# Substitutions in a nanobody against UPF0102 protein HOB18_07025

The target is UPF0102 protein HOB18_07025 from Nitrospinaceae.

Target sequence: MTEKRLKLGREGEDAAVAFLKDKGYRIIQKNFRSKLGEIDIIAQQKETVIFIEVKSRASHQFGHPFNAITPAKQGKIIQVAQSFLAKHRLMGNPARFDVVGLTIDPGNAKAFQIELLENAFQIS

Starting nanobody sequence: QVQLVESGGGSVQPGESLRLSCQASGRTFSSLLMAWYRQAPGKQRELVARIFTEGIEFYGDSAWGRFTISRDNTRNTVYLQMTSLNVEDTAVYYCNGAPPGAGADDEENDYWGRGTQVTVSS

A model of the two together, with the target as the first chain:
């Protein structure tokens, strides 16, 4: 059991944003909230609107793989994303769901090991 | 009913800048999703930039890294600052206003300006 999910702090969020910018993403909004749920980062790359979930874990949580987003969570993210697209007249644009994984670097506790999983899930 | 009037278009040389303005009349400017579109001869109208009621910005590929949209709700005005212009930016630029809660895909219910010509030539 993960006793406590590591809360995405300002440092982790900033690291994710910087990483995404280096990959050519333009950040539209952070911490988008609605009654349906939340999306950590919304970005754009060319015409594509990208909805990004940031997952973090402390390096001491071994044996617990970097979790896939559950179908229930995927469903909520999709609902929030569709609401955002409709509100902003972007329903005609391509959309994508990415995951950024942050792990505290075992060799440098002040840094993150960052991985990007593009198209982590799709609207089915 | 909202009326939109664009200004600031004109002829410039490659590498120069222009600032377009769109003045809105009517009572609900601050509640509209405002946008700039453009249409070059023989091409389809394309989104240049959109700015939302909460100030979020979205840019089309053509504007990426070169143009900035902004709005001033106290003056009922939306702007498009264009830099590093090139010949491919030659088009009629249209101001667009849309209600945020209406059928988001129905451009026929949007408000449109008549457009302002931007010509970039050497």

Every structure and effect on binding described here is a computer prediction rather than a measurement.

## Round 1

Q: The starting nanobody is the first reference. Its L33, in CDR1, rests against target R89. What does L33R do?

A: The variant ranks lower, and L33 stays. No reliable binding pose emerges, but a positive side chain beside target R89 would plausibly be repelled.

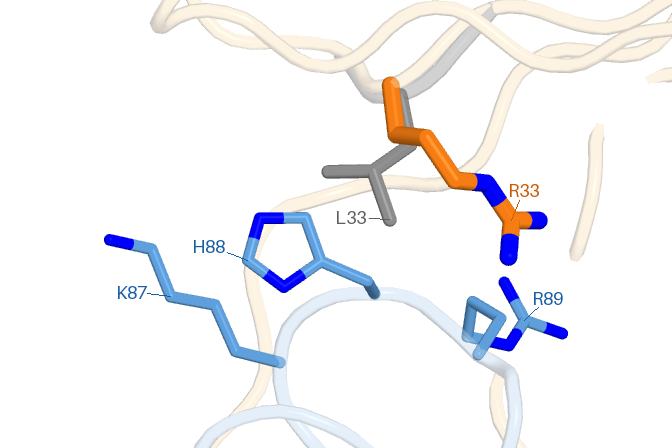
L33R is overlaid on the earlier design's pose, with the old side chain gray, the new one orange and target K87, H88 and R89 blue. The close-ups each come from a single predicted structure, whose polar contacts are dashed; the text goes by what most predictions agree on, which may be fewer bonds.

## Round 2

Q: Binder E57, in CDR2, hydrogen-bonds through its backbone to target R26. How does E57F fare?

A: The substitution is predicted to be harmful and is dropped. Its contacts are uncertain. Phenylalanine could in principle keep a backbone bond, so the cost may come from removing a negative charge near the arginine.

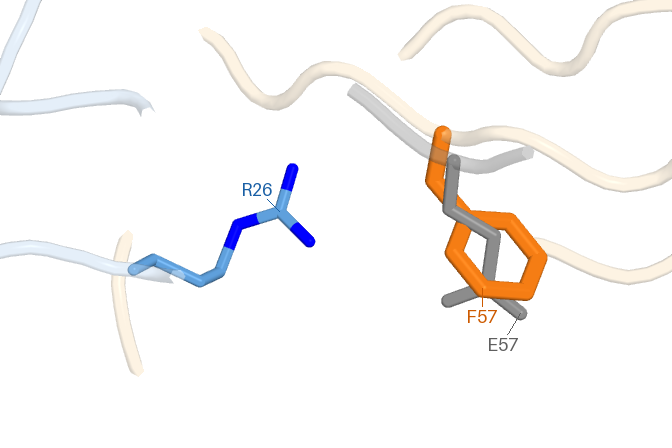
E57F is shown beside target R26.

## Round 3

Q: Binder F58, in CDR2, sits against target I28, Q44, V49 and L90. What happens with F58V?

A: The modelled interaction gets much weaker, so the reference stands. The variant cannot be placed with confidence. Valine is hydrophobic too, but probably too short to cover this largely nonpolar patch.

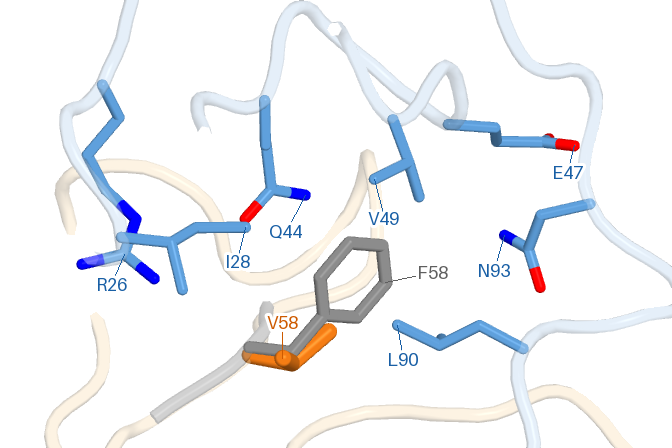
F58V is overlaid on the earlier pose among target R26, I28, Q44, E47, V49, L90 and N93.

## Round 4

Q: What does F58W do at the same patch of target I28, Q44, V49 and L90?

A: It ranks higher and becomes the reference. W58 keeps those contacts and also reaches target E47. Its larger ring system likely covers more of the surface, which fits the loss seen with valine.

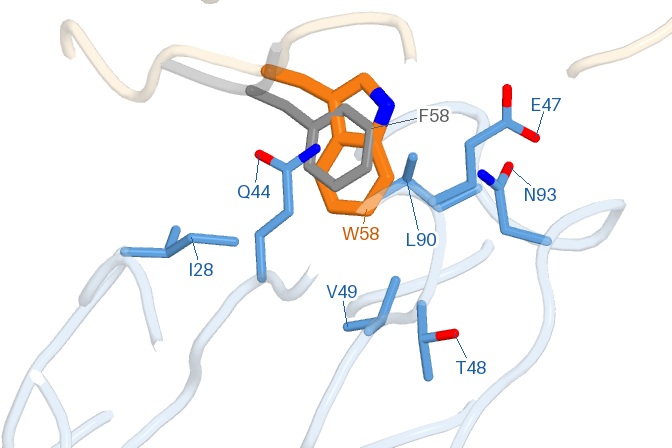
F58W is shown with target I28, Q44, E47, T48, V49, L90 and N93.

## Round 5

Q: Binder E54, in CDR2, hydrogen-bonds to target H88, while G103, in CDR3, has no consistent partner. What comes of E54H+G103Y?

A: The pair is predicted to be very harmful, and neither substitution is kept. Without a dependable pose, the cause stays open. Histidine may disrupt the bond to H88, or tyrosine may crowd a loop that relies on glycine's flexibility.

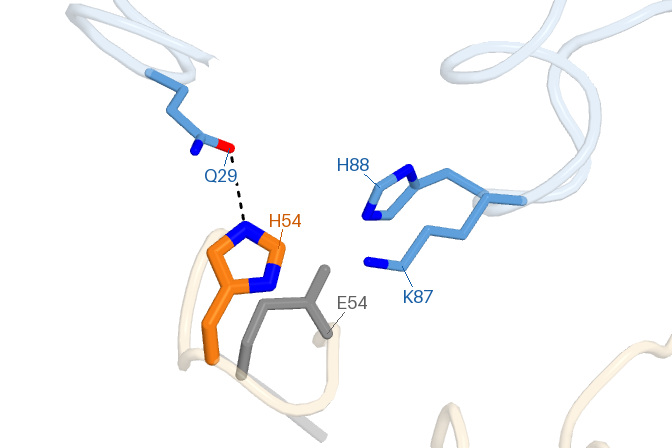
E54H is shown near target Q29, K87 and H88.

## Round 6

Q: Binder D110, in CDR3, forms a salt bridge with target R89. What is the effect of D110N?

A: The design ranks far lower, so D110 remains. The new contacts cannot be read reliably. Because asparagine is close to aspartate in shape but neutral, the negative charge is probably what matters here.

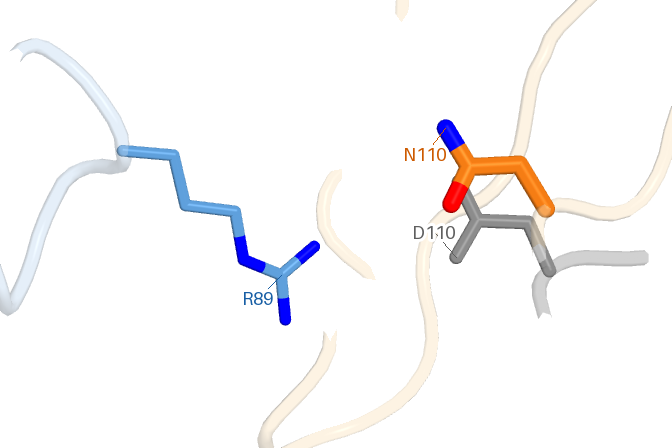
D110N is shown next to target R89.

## Round 7

Q: Binder A104, in CDR3, only grazes target R89 in the reference. What does A104V change?

A: The ranking is about level, and A104 is retained. Valine does settle against R89, but this added contact brings no evident predicted gain.

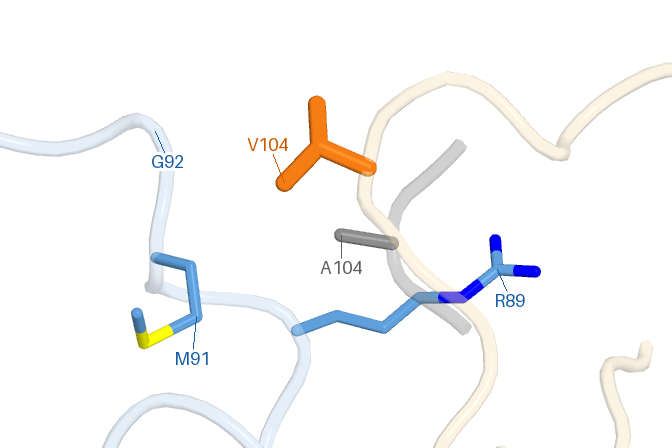
A104V is shown with target R89, M91 and G92.

## Round 8

Q: Binder I56, in CDR2, lies against target I28 and H88. How does I56G, which removes its side chain, turn out?

A: The modelled interaction gets stronger, and G56 joins W58 in the reference. Glycine only brushes I28, but binder L33 now meets target H88 and binder F52 meets target I28. Removing the branched side chain may let these neighbours move closer to the target.

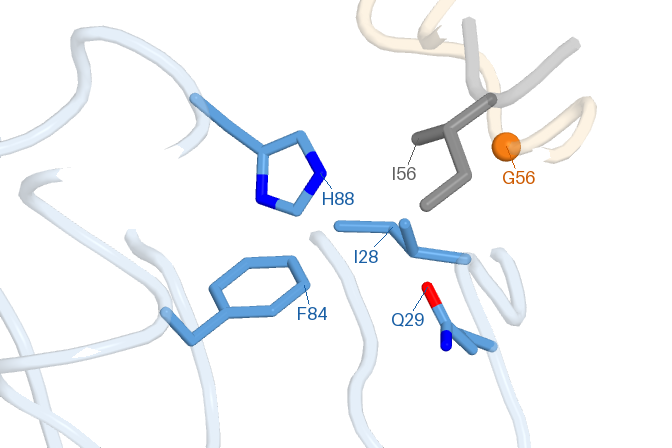
I56G is shown with target I28, Q29, F84 and H88.

## Round 9

Q: Binder L33 now contacts target H88 and R89, and binder E57 has a salt bridge to target R26. What follows from L33F+E57D?

A: This variant ranks far below the reference and is set aside. No trustworthy pose is found. Phenylalanine could be too bulky for its site, or the shorter acid could pair differently with R26, and this round cannot separate the two.

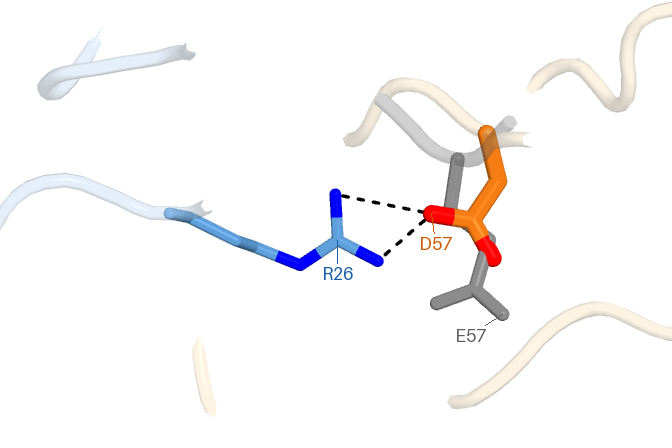
E57D, from the L33F+E57D pair, is shown beside target R26.

## Round 10

Q: Binder W58 now spans target I28, Q44, E47, T48, V49, L90 and N93. How does W58L compare?

A: It is predicted to be harmful, so W58 stays. Leucine reaches only Q44 and L90. Binder E57 also loses its salt bridge to target R26, and binder Y59 no longer leans on that arginine. Binder D61 trades its unfavorable closeness to target E47 for a salt bridge with R26, apparently without making up the loss. As with valine, a smaller side chain seems to leave the patch poorly covered.

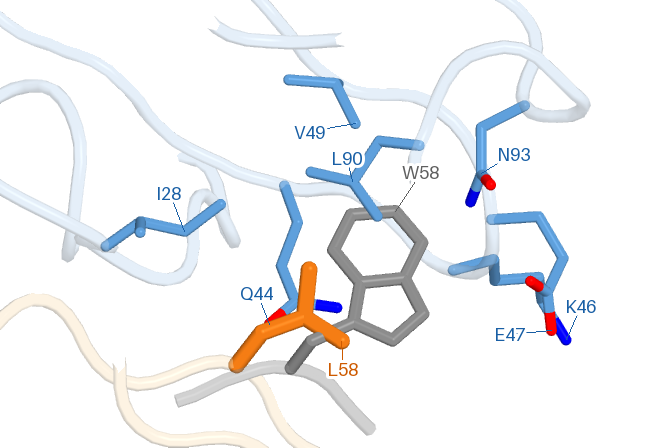
W58L is shown among target I28, Q44, K46, E47, V49, L90 and N93.

## Round 11

Q: Binder E57 pairs with the charge of target R26, and P99, in CDR3, hardly reaches target R89. What does E57D+P99V do?

A: Together they are predicted to be helpful, and both enter the reference. D57 keeps the salt bridge and adds a backbone hydrogen bond to R26. V99 has no lasting target contact, but the backbone of binder G103 now bonds to target R89, while binder R50 comes near that same positive charge. A reshaped CDR3 may contribute, although this round alone credits neither substitution. Since D57 is tolerated here, L33F becomes the likelier culprit in round 9.

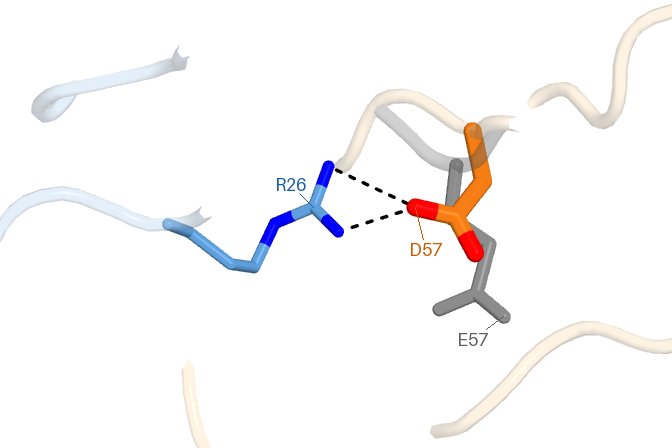
E57D, from the E57D+P99V pair, is shown beside target R26.

## Round 12

Q: Binder V99 makes no regular contact with the target. What happens when V99P restores proline and leaves D57 in place?

A: The modelled interaction gets weaker, and V99 is kept. Proline also lacks a steady partner, and binder D61 now presses against target E47, another acid. This reversal isolates a predicted benefit from valine that direct contacts at position 99 do not explain. An effect on loop shape is plausible, since proline restricts the backbone.

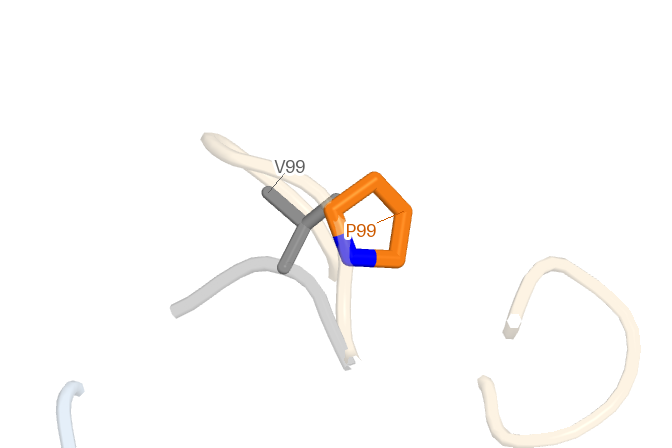
V99P is shown with no target residue near enough to draw.

## Round 13

Q: Binder L33 touches target H88, and W58 covers the patch around target I28, V49 and L90. What is the result of L33V+W58F?

A: The design ranks much lower, leaving the reference unchanged. V33 only skims target K87, and F58 loses target I28 and T48. The hydrogen bond from binder G103 to target R89 disappears, although binder R50 now bonds to the R89 backbone and avoids its charge. Both smaller side chains probably loosen the fit, and round 4 already favors tryptophan over phenylalanine, but their shares of the loss are unknown.

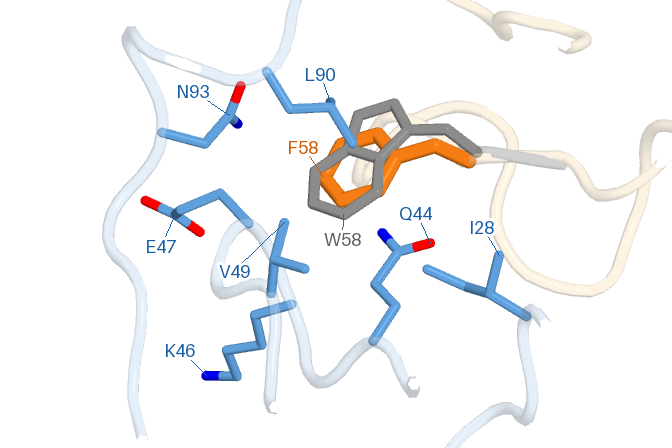
W58F is shown with target I28, Q44, K46, E47, V49, L90 and N93.

## Round 14

Q: Binder F52, in CDR2, rests on target I28 and shares target H88 with binder L33. How does L33V+F52Y perform?

A: The modelled interaction becomes far weaker, and both substitutions are discarded. The pose is too uncertain to interpret. Valine may fall short of H88, or tyrosine's hydroxyl may fit poorly. L33V appears in both this loss and the previous one, but is not tested alone in either.

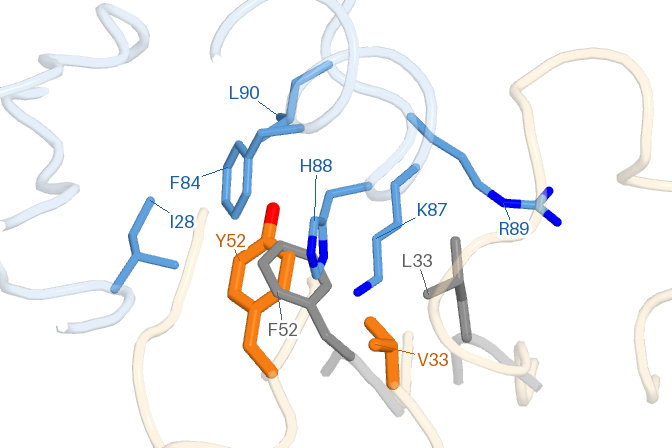
L33V+F52Y is shown with target I28, F84, K87, H88, R89 and L90.

## Round 15

Q: Binder Y59, in CDR2, lies along target R26 and makes a backbone hydrogen bond to target Q44. What does Y59W do?

A: It is predicted to be harmless but no real help, so Y59 stays. Tryptophan makes the same contacts. Either flat ring can presumably lie against the arginine, and the backbone bond needs no particular side chain.

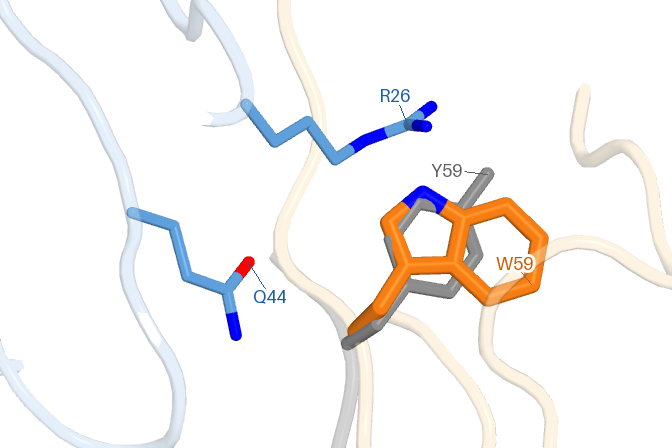
Y59W is shown with target R26 and Q44.

## Round 16

Q: Binder F52 contacts target I28 and H88, while W58 occupies the adjoining patch that includes target V49 and L90. What comes of F52R+W58F?

A: The pair ranks far lower and is not adopted. No convincing pose results. Arginine puts a charge against nonpolar I28, and phenylalanine offers less surface than tryptophan, so both may contribute.

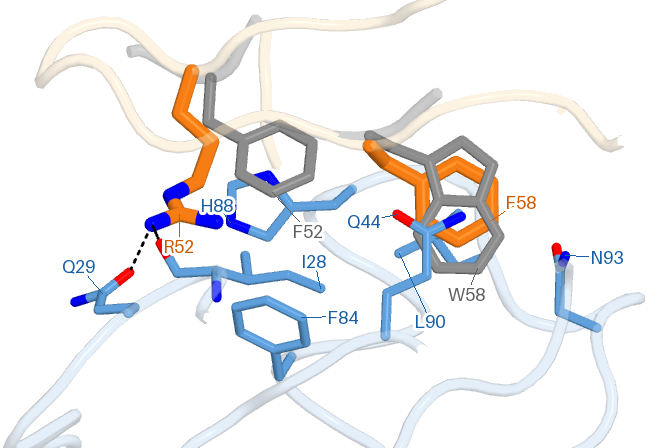
F52R+W58F is shown with target I28, Q29, Q44, F84, H88, L90 and N93.

## The final design and what the target wants

The best design overall comes from round 11 and carries I56G+E57D+F58W+P99V. It ranks far higher than the starting nanobody, and its interface is predicted with moderate confidence.

Final sequence: QVQLVESGGGSVQPGESLRLSCQASGRTFSSLLMAWYRQAPGKQRELVARIFTEGGDWYGDSAWGRFTISRDNTRNTVYLQMTSLNVEDTAVYYCNGAVPGAGADDEENDYWGRGTQVTVSS

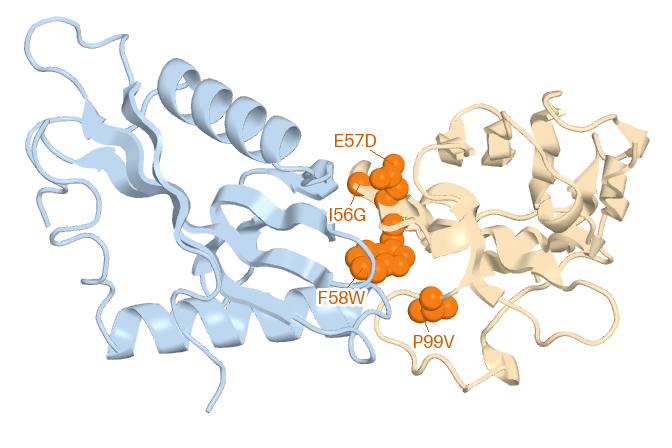
The final complex is shown with the target pale blue, the binder pale orange and the side chains that differ from the start as orange spheres.

The predictions favor a large aromatic at binder position 58, covering the target patch around I28, V49 and L90. Tryptophan does best of those tried. Nearby, they favor glycine at 56, which seems to make room for binder F52 against target I28 and binder L33 against target H88.

They also favor acids facing the target's arginines: binder D110 opposite R89, and an acid at 57 opposite R26. Binder E54 engages target K87 and H88, though its importance is not tested alone. Tyrosine and tryptophan serve about equally at binder position 59, and valine is preferred to proline at 99, probably through the shape of CDR3, whose backbone bonds to target K87 and R89.

The predictions argue against shrinking binder residue 58, neutralizing D110, or placing phenylalanine at 57 or arginine at 33. Other substitutions at L33, F52, E54 and G103 rank far lower in pairs, so keeping those residues is the cautious choice.